Target, glycerol-3-phosphate cytidylyltransferase: MKTQRIGITFSSFDLLHAGHIKMLEEAKTVCDYLIVGLQIDPSHDRPNKNKPSQTIVERYIQLKAVNAVDEIIPYYTEEDLLDILKSFVIDVRIIGDDYMDKDFTGKKYCEEKGIEIFYNKRDHRFSTSDLRRRIYEAEKEKYSKAEPVK

Starting minibinder: NILEFYKERIEIYDKRAKRLLKKEKKEADDDDDDDKEENLKLAILILRLEMGELIKQLAKLSKKFGDVDDEDIEEIEKLVIKKFEDEFDDDDDD

Co-folded model of the target and the binder:
Amino acid sequence: MKTQRIGITFSSFDLLHAGHIKMLEEAKTVCDYLIVGLQIDPSHDRPNKNKPSQTIVERYIQLKAVNAVDEIIPYYTEEDLLDILKSFVIDVRIIGDDYMDKDFTGKKYCEEKGIEIFYNKRDHRFSTSDLRRRIYEAEKEKYSKAEPVK
Amino acid sequence: NILEFYKERIEIYDKRAKRLLKKEKKEADDDDDDDKEENLKLAILILRLEMGELIKQLAKLSKKFGDVDDEDIEEIEKLVIKKFEDEFDDDDDD
């Protein structure tokens, strides 16, 4: 009898884009059931992080529409993240490959408990920063039409 | 076994909602906290919505595989409703 393999990944998923979808689809290739830890506001623990542009409810509704996502649990602090890892039976933790050579919350715990760490590939051209830039440039051009420069 | 899995998951969500509710009450006493308080309220709502989604998952398993009967689903539904009623009642003196 085969046991269900449970994966978990944590992010704010602000301004959901194609890169997020690709990451979640890849995550689902290494688990049968994918839990998403939805970060309420990363700026509370990490002052250099952007406050989300979307409300947590908007991000929740968007994630519920993603076929790869089976369960969503909001969390606030890095302590909450660790508590979630300890509360669920987790087989694989999915995190971006930009963390491969870094420490991150829960890494030691996963290693101690034998939870696999799967590093998502981050070489996609889709990013929140690029999306923000593209929107800014479009809005800037739109408003410059009111008084065109010679 | 499958029923126990869902009951344990409901308890996890309830514990997290209660923790956030305590933080929200604490933040309501602080006069510079309007964004944080709203985020906590919305997160509590999401935890309750996900508890409802677990009931939907259980109902699908009952229909697809016949692993779970209607009495098991009703038991989980009552557990969720009781958790909500306890939160709404707000008469916990602990």
């Amino acid at each position: 009898m085969k046991t269900q393999r449970i994966g978990i990944t944590f992010s704010s998923f602000d301004l959901l884009h194609a890169g997020h979808i690709k990451m979640l689809e890849e995550a689902k290739t290494v688990c049968d059931y994918l839990i998403v830890g939805l970060q309420i506001d990363p700026s509370h623990d990490r002052p250099n992080k952007n406050k989300p542009s979307q409300t947590i409810v908007e991000r929740y509704i968007q994630l519920k529409a993603v076929n790869a996502v089976d369960e969503i649990i909001p969390y606030y602090t890095e302590e909450d993240l660790l508590d979630i890892l300890k509360s669920f039976v987790i087989d694989v933790r999915i995190i971006g490959d930009d963390y491969m050579d870094k420490d991150f919350t829960g890494k030691k715990y996963c290693e101690e408990k034998g939870i696999e760490i799967f590093y998502n590939k981050r070489d996609h051209r889709f990013s929140t920063s690029d999306l923000r830039r593209r929107i800014y440039e479009a809005e800037k051009e739109k408003y410059s039409k009111a008084e065109p420069v010679k | 076994n499958i029923l126990e899995f869902y009951k344990e998951r409901i308890e996890i969500y309830d514990k997290r909602a209660k923790r956030l509710l305590k933080k929200e009450k604490k933040e309501a006493d602080d006069d510079d906290d309007d964004d944080k308080e709203e985020n906590l309220k919305l997160a509590i709502l999401i935890l309750r919505l996900e508890m409802g989604e677990l009931i939907k998952q259980l109902a699908k398993l009952s229909k697809k595989f016949g692993d779970v009967d209607d009495e098991d689903i009703e038991e989980i539904e009552k557990l969720v409703i009781k958790k909500f009623e306890d939160e709404f009642d707000d008469d916990d003196d602990d």

Every structure here is computer-generated, and every effect on binding is predicted from those structures rather than measured.

Does R9M/R16L/I46V make a stronger binder, a weaker one, or no difference? On the binder's first helix, R9 lies against target F88 and forms a salt bridge with E71, while R16 touches target I73 and I84 and pairs with D80 and D83. On its second helix, I46 sits against target I56, V57, Y60 and P74.

Prediction: A weaker binder, so the starting design remains the baseline. The variant has no reliable bound structure. Removing both arginines gives up their salt bridges, which may matter, but the swaps cannot be judged separately here.

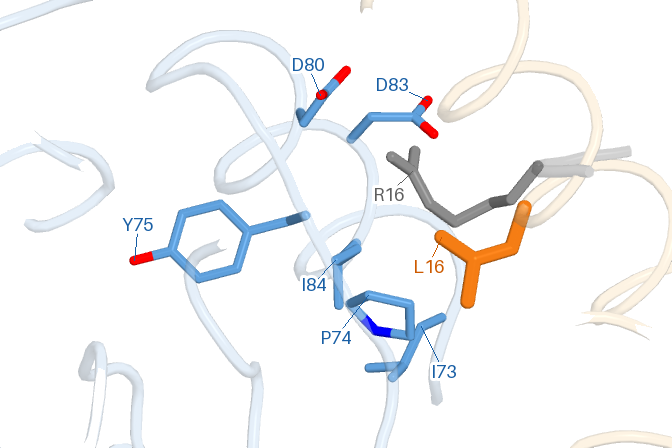
R16L, overlaid on the baseline pose near target I73, D80, D83 and I84, with the old side chain gray, the new one orange and target residues blue. Here and below, any dashes link polar atoms that lie close in one sampled model; the text counts only contacts that most of the models share.

Is it fair to say that L40K/I46V outperforms the baseline? Both swaps are in the second helix, where L40 rests on target Y76 and I46 meets the hydrophobic patch around target Y60.

Prediction: No, it underperforms and is set aside. Its placement on the target is uncertain. Lysine may be a poorer partner than leucine for the Y76 ring, though neither swap is tested alone in this variant.

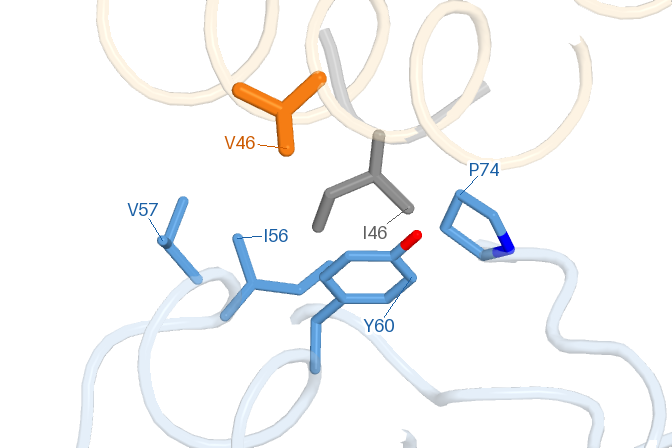
I46V, overlaid on the baseline pose beside target I56, V57, Y60 and P74.

True or false: L20Y/L47N costs the binder some of its binding. L20, in the first helix, has no consistent contact with the target, and L47, in the second, touches target I73 and P74.

Prediction: False; it gains binding and becomes the baseline. Y20 hydrogen-bonds to target D80 and the backbone of P74, while N47 keeps the P74 contact but lets go of I73. Binder Y13 picks up target I72, and binder K23 loses its salt bridge to D80. Tyrosine's reach and hydroxyl group plausibly put an idle position to work, although the gain belongs to the pair.

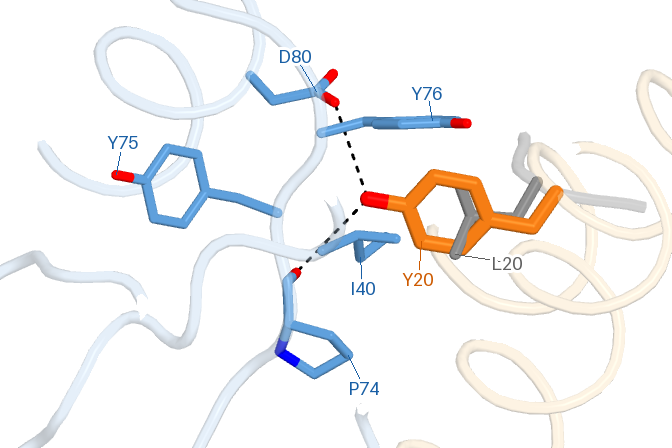
L20Y, with target I40, P74, Y75, Y76 and D80.

Does I46V on its own help the binder stick? In the new baseline, I46 touches target I56, Y60 and P74.

Prediction: Yes, binding improves, and V46 is carried forward. Valine keeps those neighbors and adds target V57. Binder L42 shifts from target I56 to T55 and binder E50 meets E71, while binder A43 loses P74 and binder E53 loses its salt bridge to K64. Being one carbon smaller may let the helix settle more comfortably on this patch. The earlier losses involving I46V therefore probably reflect its companion swaps or the different background.

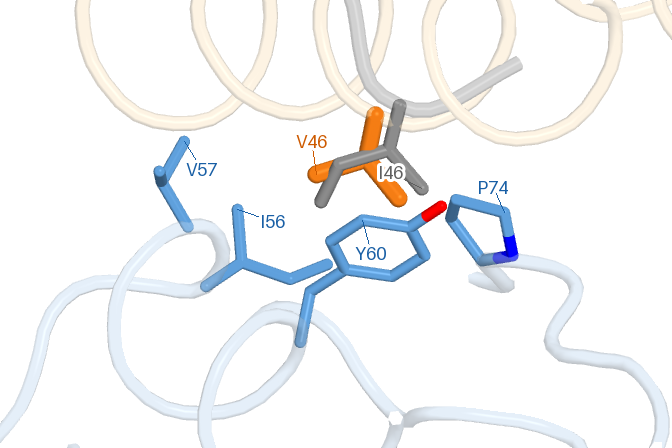
I46V, among target I56, V57, Y60 and P74.

Where does L54R belong: stronger, weaker or unchanged? L54, in the second helix, only grazes target Y33 and E71.

Prediction: Much weaker, and the baseline stands. No dependable pose emerges. Arginine might seem a natural partner for E71, but its long, charged side chain may fit badly here, with target K64 also nearby.

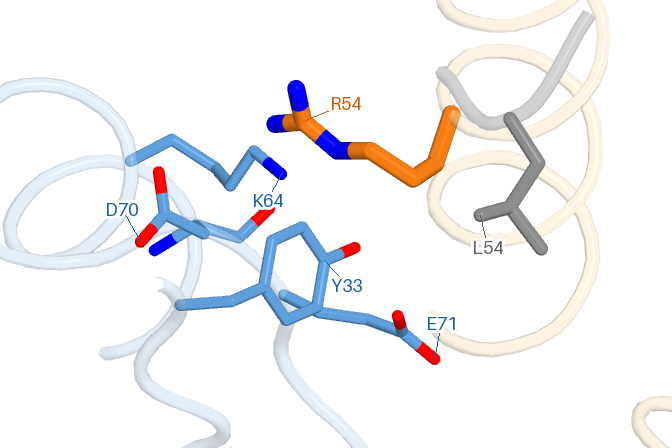
L54R, overlaid on the baseline pose near target Y33, K64, D70 and E71.

Would it be accurate to say that K36F/A43L beats the baseline? In the second helix, K36 lies along target Y76 and A43 touches target I40.

Prediction: No, it falls far short and is dropped. The modelling cannot place it with confidence. Leucine may crowd a spot that suits alanine, though replacing the flexible lysine with a rigid ring could also be responsible.

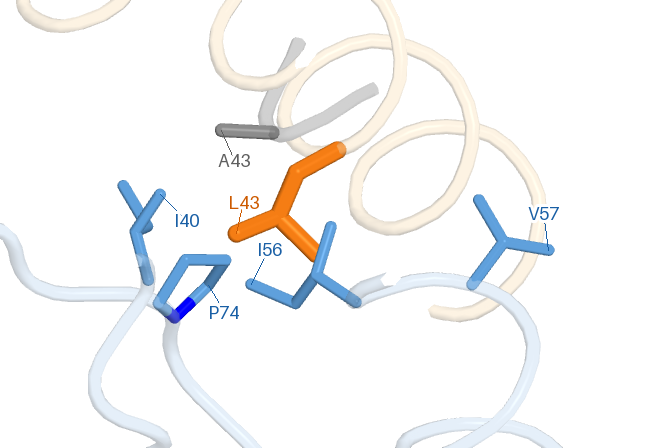
A43L, overlaid on the baseline pose near target I40, I56, V57 and P74.

True or false: V46L/N47Y gives up binding. V46 nestles among target I56, V57, Y60 and P74, and its neighbor N47 touches target P74.

Prediction: True, a great deal is lost, so V46 and N47 stay. The bound arrangement is unresolved. Both replacements are larger, and together they may overfill the space around P74.

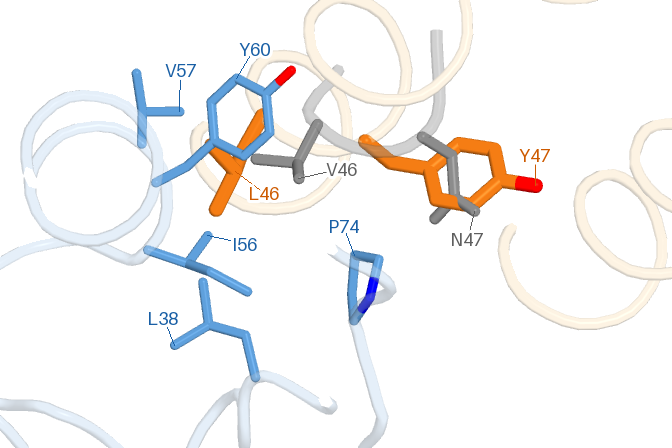
V46L/N47Y, overlaid on the baseline pose near target I56, V57, Y60 and P74.

Will F5Q/Y13L/L42D make the binder hold on better? F5, early in the first helix, makes no lasting target contact. Y13 lies along target E71, I72 and I73, hydrogen-bonding to E71 and the I72 backbone. L42 touches target T55 and V57.

Prediction: No, binding is far worse, and the baseline is kept. Q5 also stays clear of the target, L13 retains only I73, and D42 sits against target I56 and V57. New contacts from binder R9 to target Y33 and binder L54 to target E71 do not compensate. The likely costs are the lost tyrosine hydrogen bonds and a charge pressed against hydrophobic side chains, in unknown proportions.

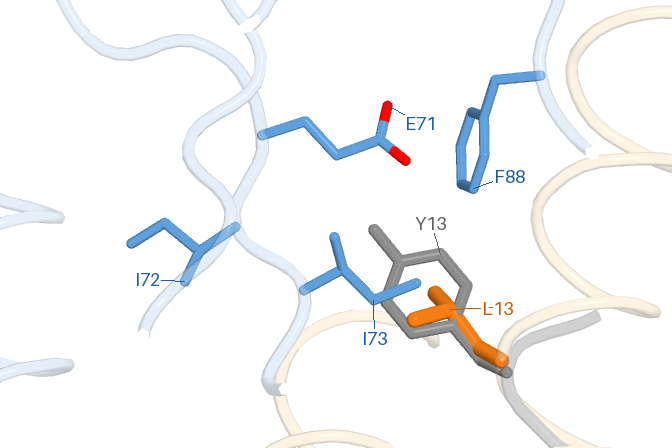
Y13L, beside target E71, I72, I73 and F88.

Is Y13W/K36L/L49V stronger, weaker or about the same? Y13 hydrogen-bonds to the target strand at E71 and I72, while K36 and L49, in the second helix, touch target Y76 and Y60 respectively.

Prediction: Far weaker, so none of these swaps is kept. There is no trustworthy pose to inspect. Tryptophan is aromatic but bulkier than tyrosine and lacks its hydroxyl, so it may not reproduce those hydrogen bonds. The other swaps could contribute too.

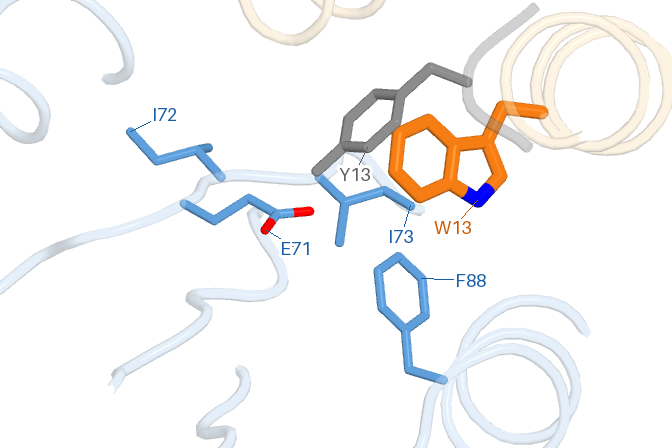
Y13W, overlaid on the baseline pose beside target E71, I72, I73 and F88.

Can I2R be said to outperform the baseline? I2 sits at the start of the first helix, without any regular contact with the target.

Prediction: No, it underperforms by a wide margin and is not adopted. The variant has no convincing pose, and the contacts do not explain why.

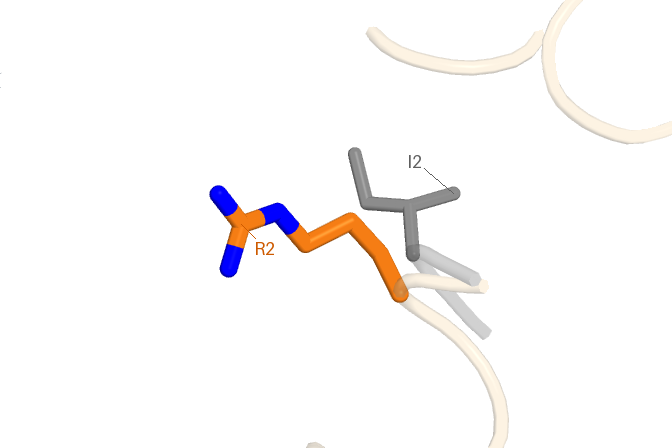
I2R, overlaid on the baseline pose, with no target residue close enough to draw.

True or false: I2R/F5Q/R16F weakens binding. Neither I2 nor F5 steadily touches the target, while R16 lies against target I73 and I84 and forms a salt bridge with D83.

Prediction: False; binding is much stronger, and this is the new baseline. R2 and Q5 remain out of contact, while F16 lies against target I73, D80, D83 and I84. Binder K15 gains a hydrogen bond to target S87, binder R19 a salt bridge to D80, and binder L54 a contact with E71, while binder N39 and E53 let go of I40 and K64.

A flat ring may cover the target's isoleucines well while leaving the aspartates to R19, but R16F is not tested alone. The result also shows that the predicted harm from I2R depends on its context.

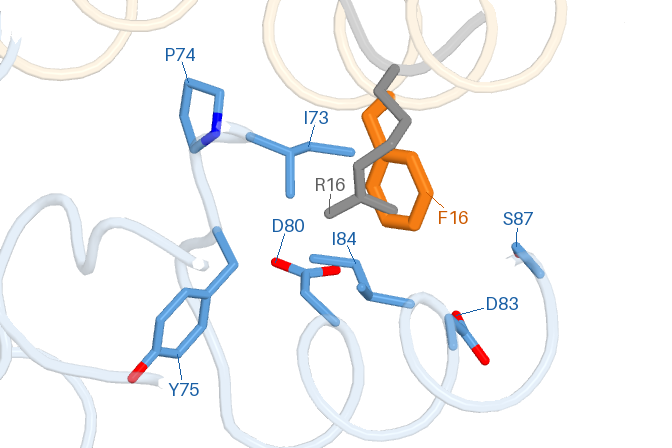
R16F, among target I73, D80, D83, I84 and S87.

Does Y13L/D35E tighten the binder's grip? Y13 now touches target F88 as well as E71, I72 and I73, with its hydrogen bonds intact. D35, in the second helix, just brushes target K51.

Prediction: No, it makes binding much worse, and the baseline holds. No well-defined complex results. Since D35E is a conservative swap at a marginal contact, losing the tyrosine is the likelier cause, in line with the other variants that replace Y13.

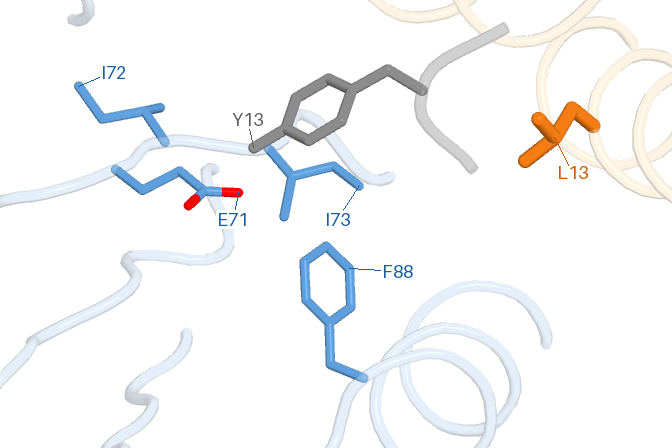
Y13L, overlaid on the baseline pose beside target E71, I72, I73 and F88.

How should L54R be sorted on this baseline: stronger, weaker or unchanged? L54 now rests against target E71.

Prediction: Much weaker, so leucine stays. Again the binder cannot be placed reliably. The same result on two backgrounds suggests that arginine fits poorly here, perhaps because it disturbs the bonds that binder R9 and Y13 already make with E71.

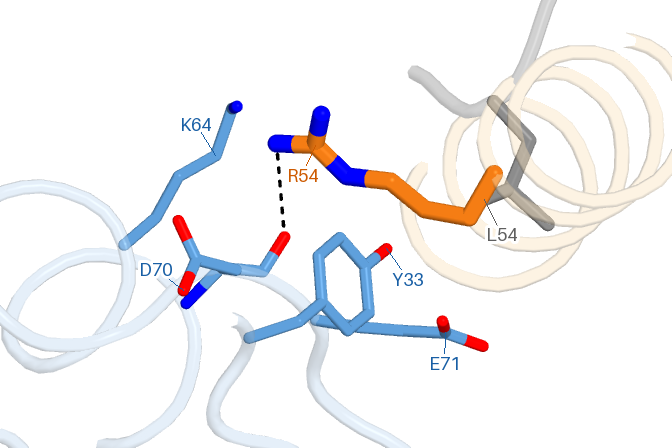
L54R, near target Y33, K64, D70 and E71.

Is it the case that R19K does better than the baseline? R19, in the first helix, forms salt bridges with target D80 and D83.

Prediction: No, it does far worse, and R19 is retained. K19 pairs with D80 but not D83, and binder E50 no longer rests against target I72. Positive charge alone seems insufficient: arginine's broad guanidinium group can probably span the aspartates in a way that lysine's compact amine cannot.

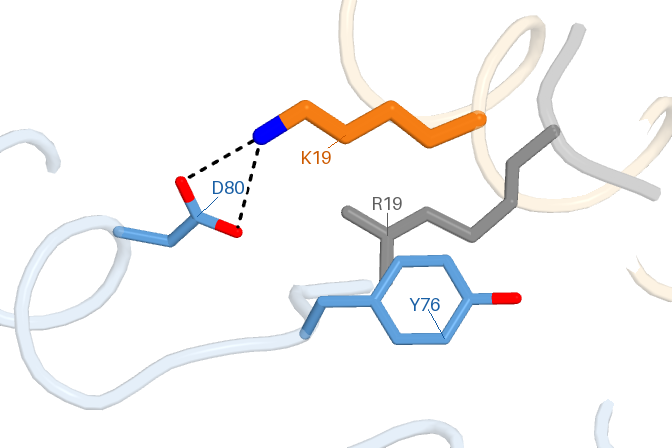
R19K, with the baseline binder overlaid on the variant's pose, near target Y76 and D80.

True or false: A43V/V46N/E50K sacrifices binding. Along the second helix, A43 touches target I40 and V46 fills the patch around target Y60. E50 lies against target Y60, E71 and I72, hydrogen-bonds to Y60 and the I72 backbone, and forms a salt bridge with K64.

Prediction: True, and the loss is large, so the baseline is unchanged. The pose is too uncertain to read. Lysine at 50 would face a like charge in target K64, asparagine at 46 would put a polar group on a hydrophobic patch, and valine at 43 may be too bulky. Any of these could contribute.

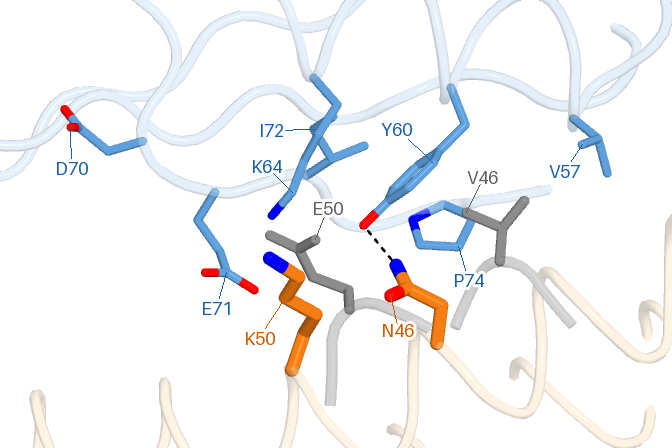
E50K and V46N, near target V57, Y60, K64, E71, I72 and P74.

The best design overall carries I2R/F5Q/R16F/L20Y/I46V/L47N. It has a confidently modelled interface and is predicted to bind far better than the start.

Final minibinder: NRLEQYKERIEIYDKFAKRYLKKEKKEADDDDDDDKEENLKLAILVNRLEMGELIKQLAKLSKKFGDVDDEDIEEIEKLVIKKFEDEFDDDDDD

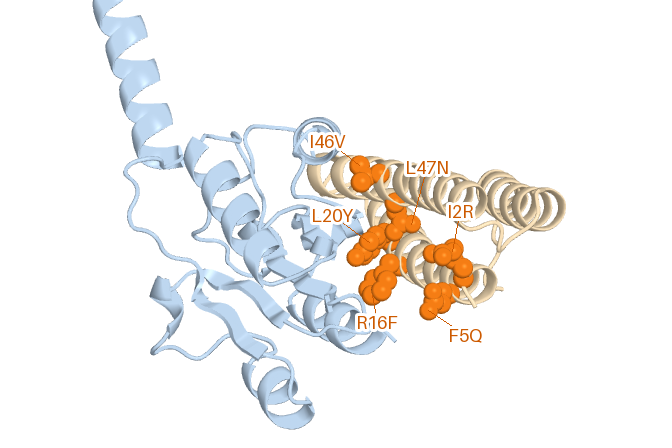
The final complex, with the target pale blue, the binder pale orange and side chains that differ from the start as orange spheres.

What does this target want from a binder?

On the binder's first helix, the predictions favor aromatic residues: tyrosine at 13 to hydrogen-bond with target E71 and the I72 backbone, phenylalanine at 16 over target I73 and I84, and tyrosine at 20 reaching target I40 and the P74 backbone. Arginine at 19 pairs with target D80 and D83, and arginine at 9 with E71.

On the second helix, they favor compact side chains around target I40 and P74, with alanine at 43, valine at 46 and asparagine at 47. Leucines at 42 and 49 cover target V57 and Y60, and glutamate at 50 ties together target Y60, K64 and the I72 backbone.

Single swaps give the clearest predicted preferences: valine over isoleucine at 46, arginine over lysine at 19, and leucine over arginine at 54. Combined swaps argue more tentatively against replacing binder Y13, adding bulk at 43, 46 or 47, putting charged or polar groups at 42 or 46, and reversing the charge at 50.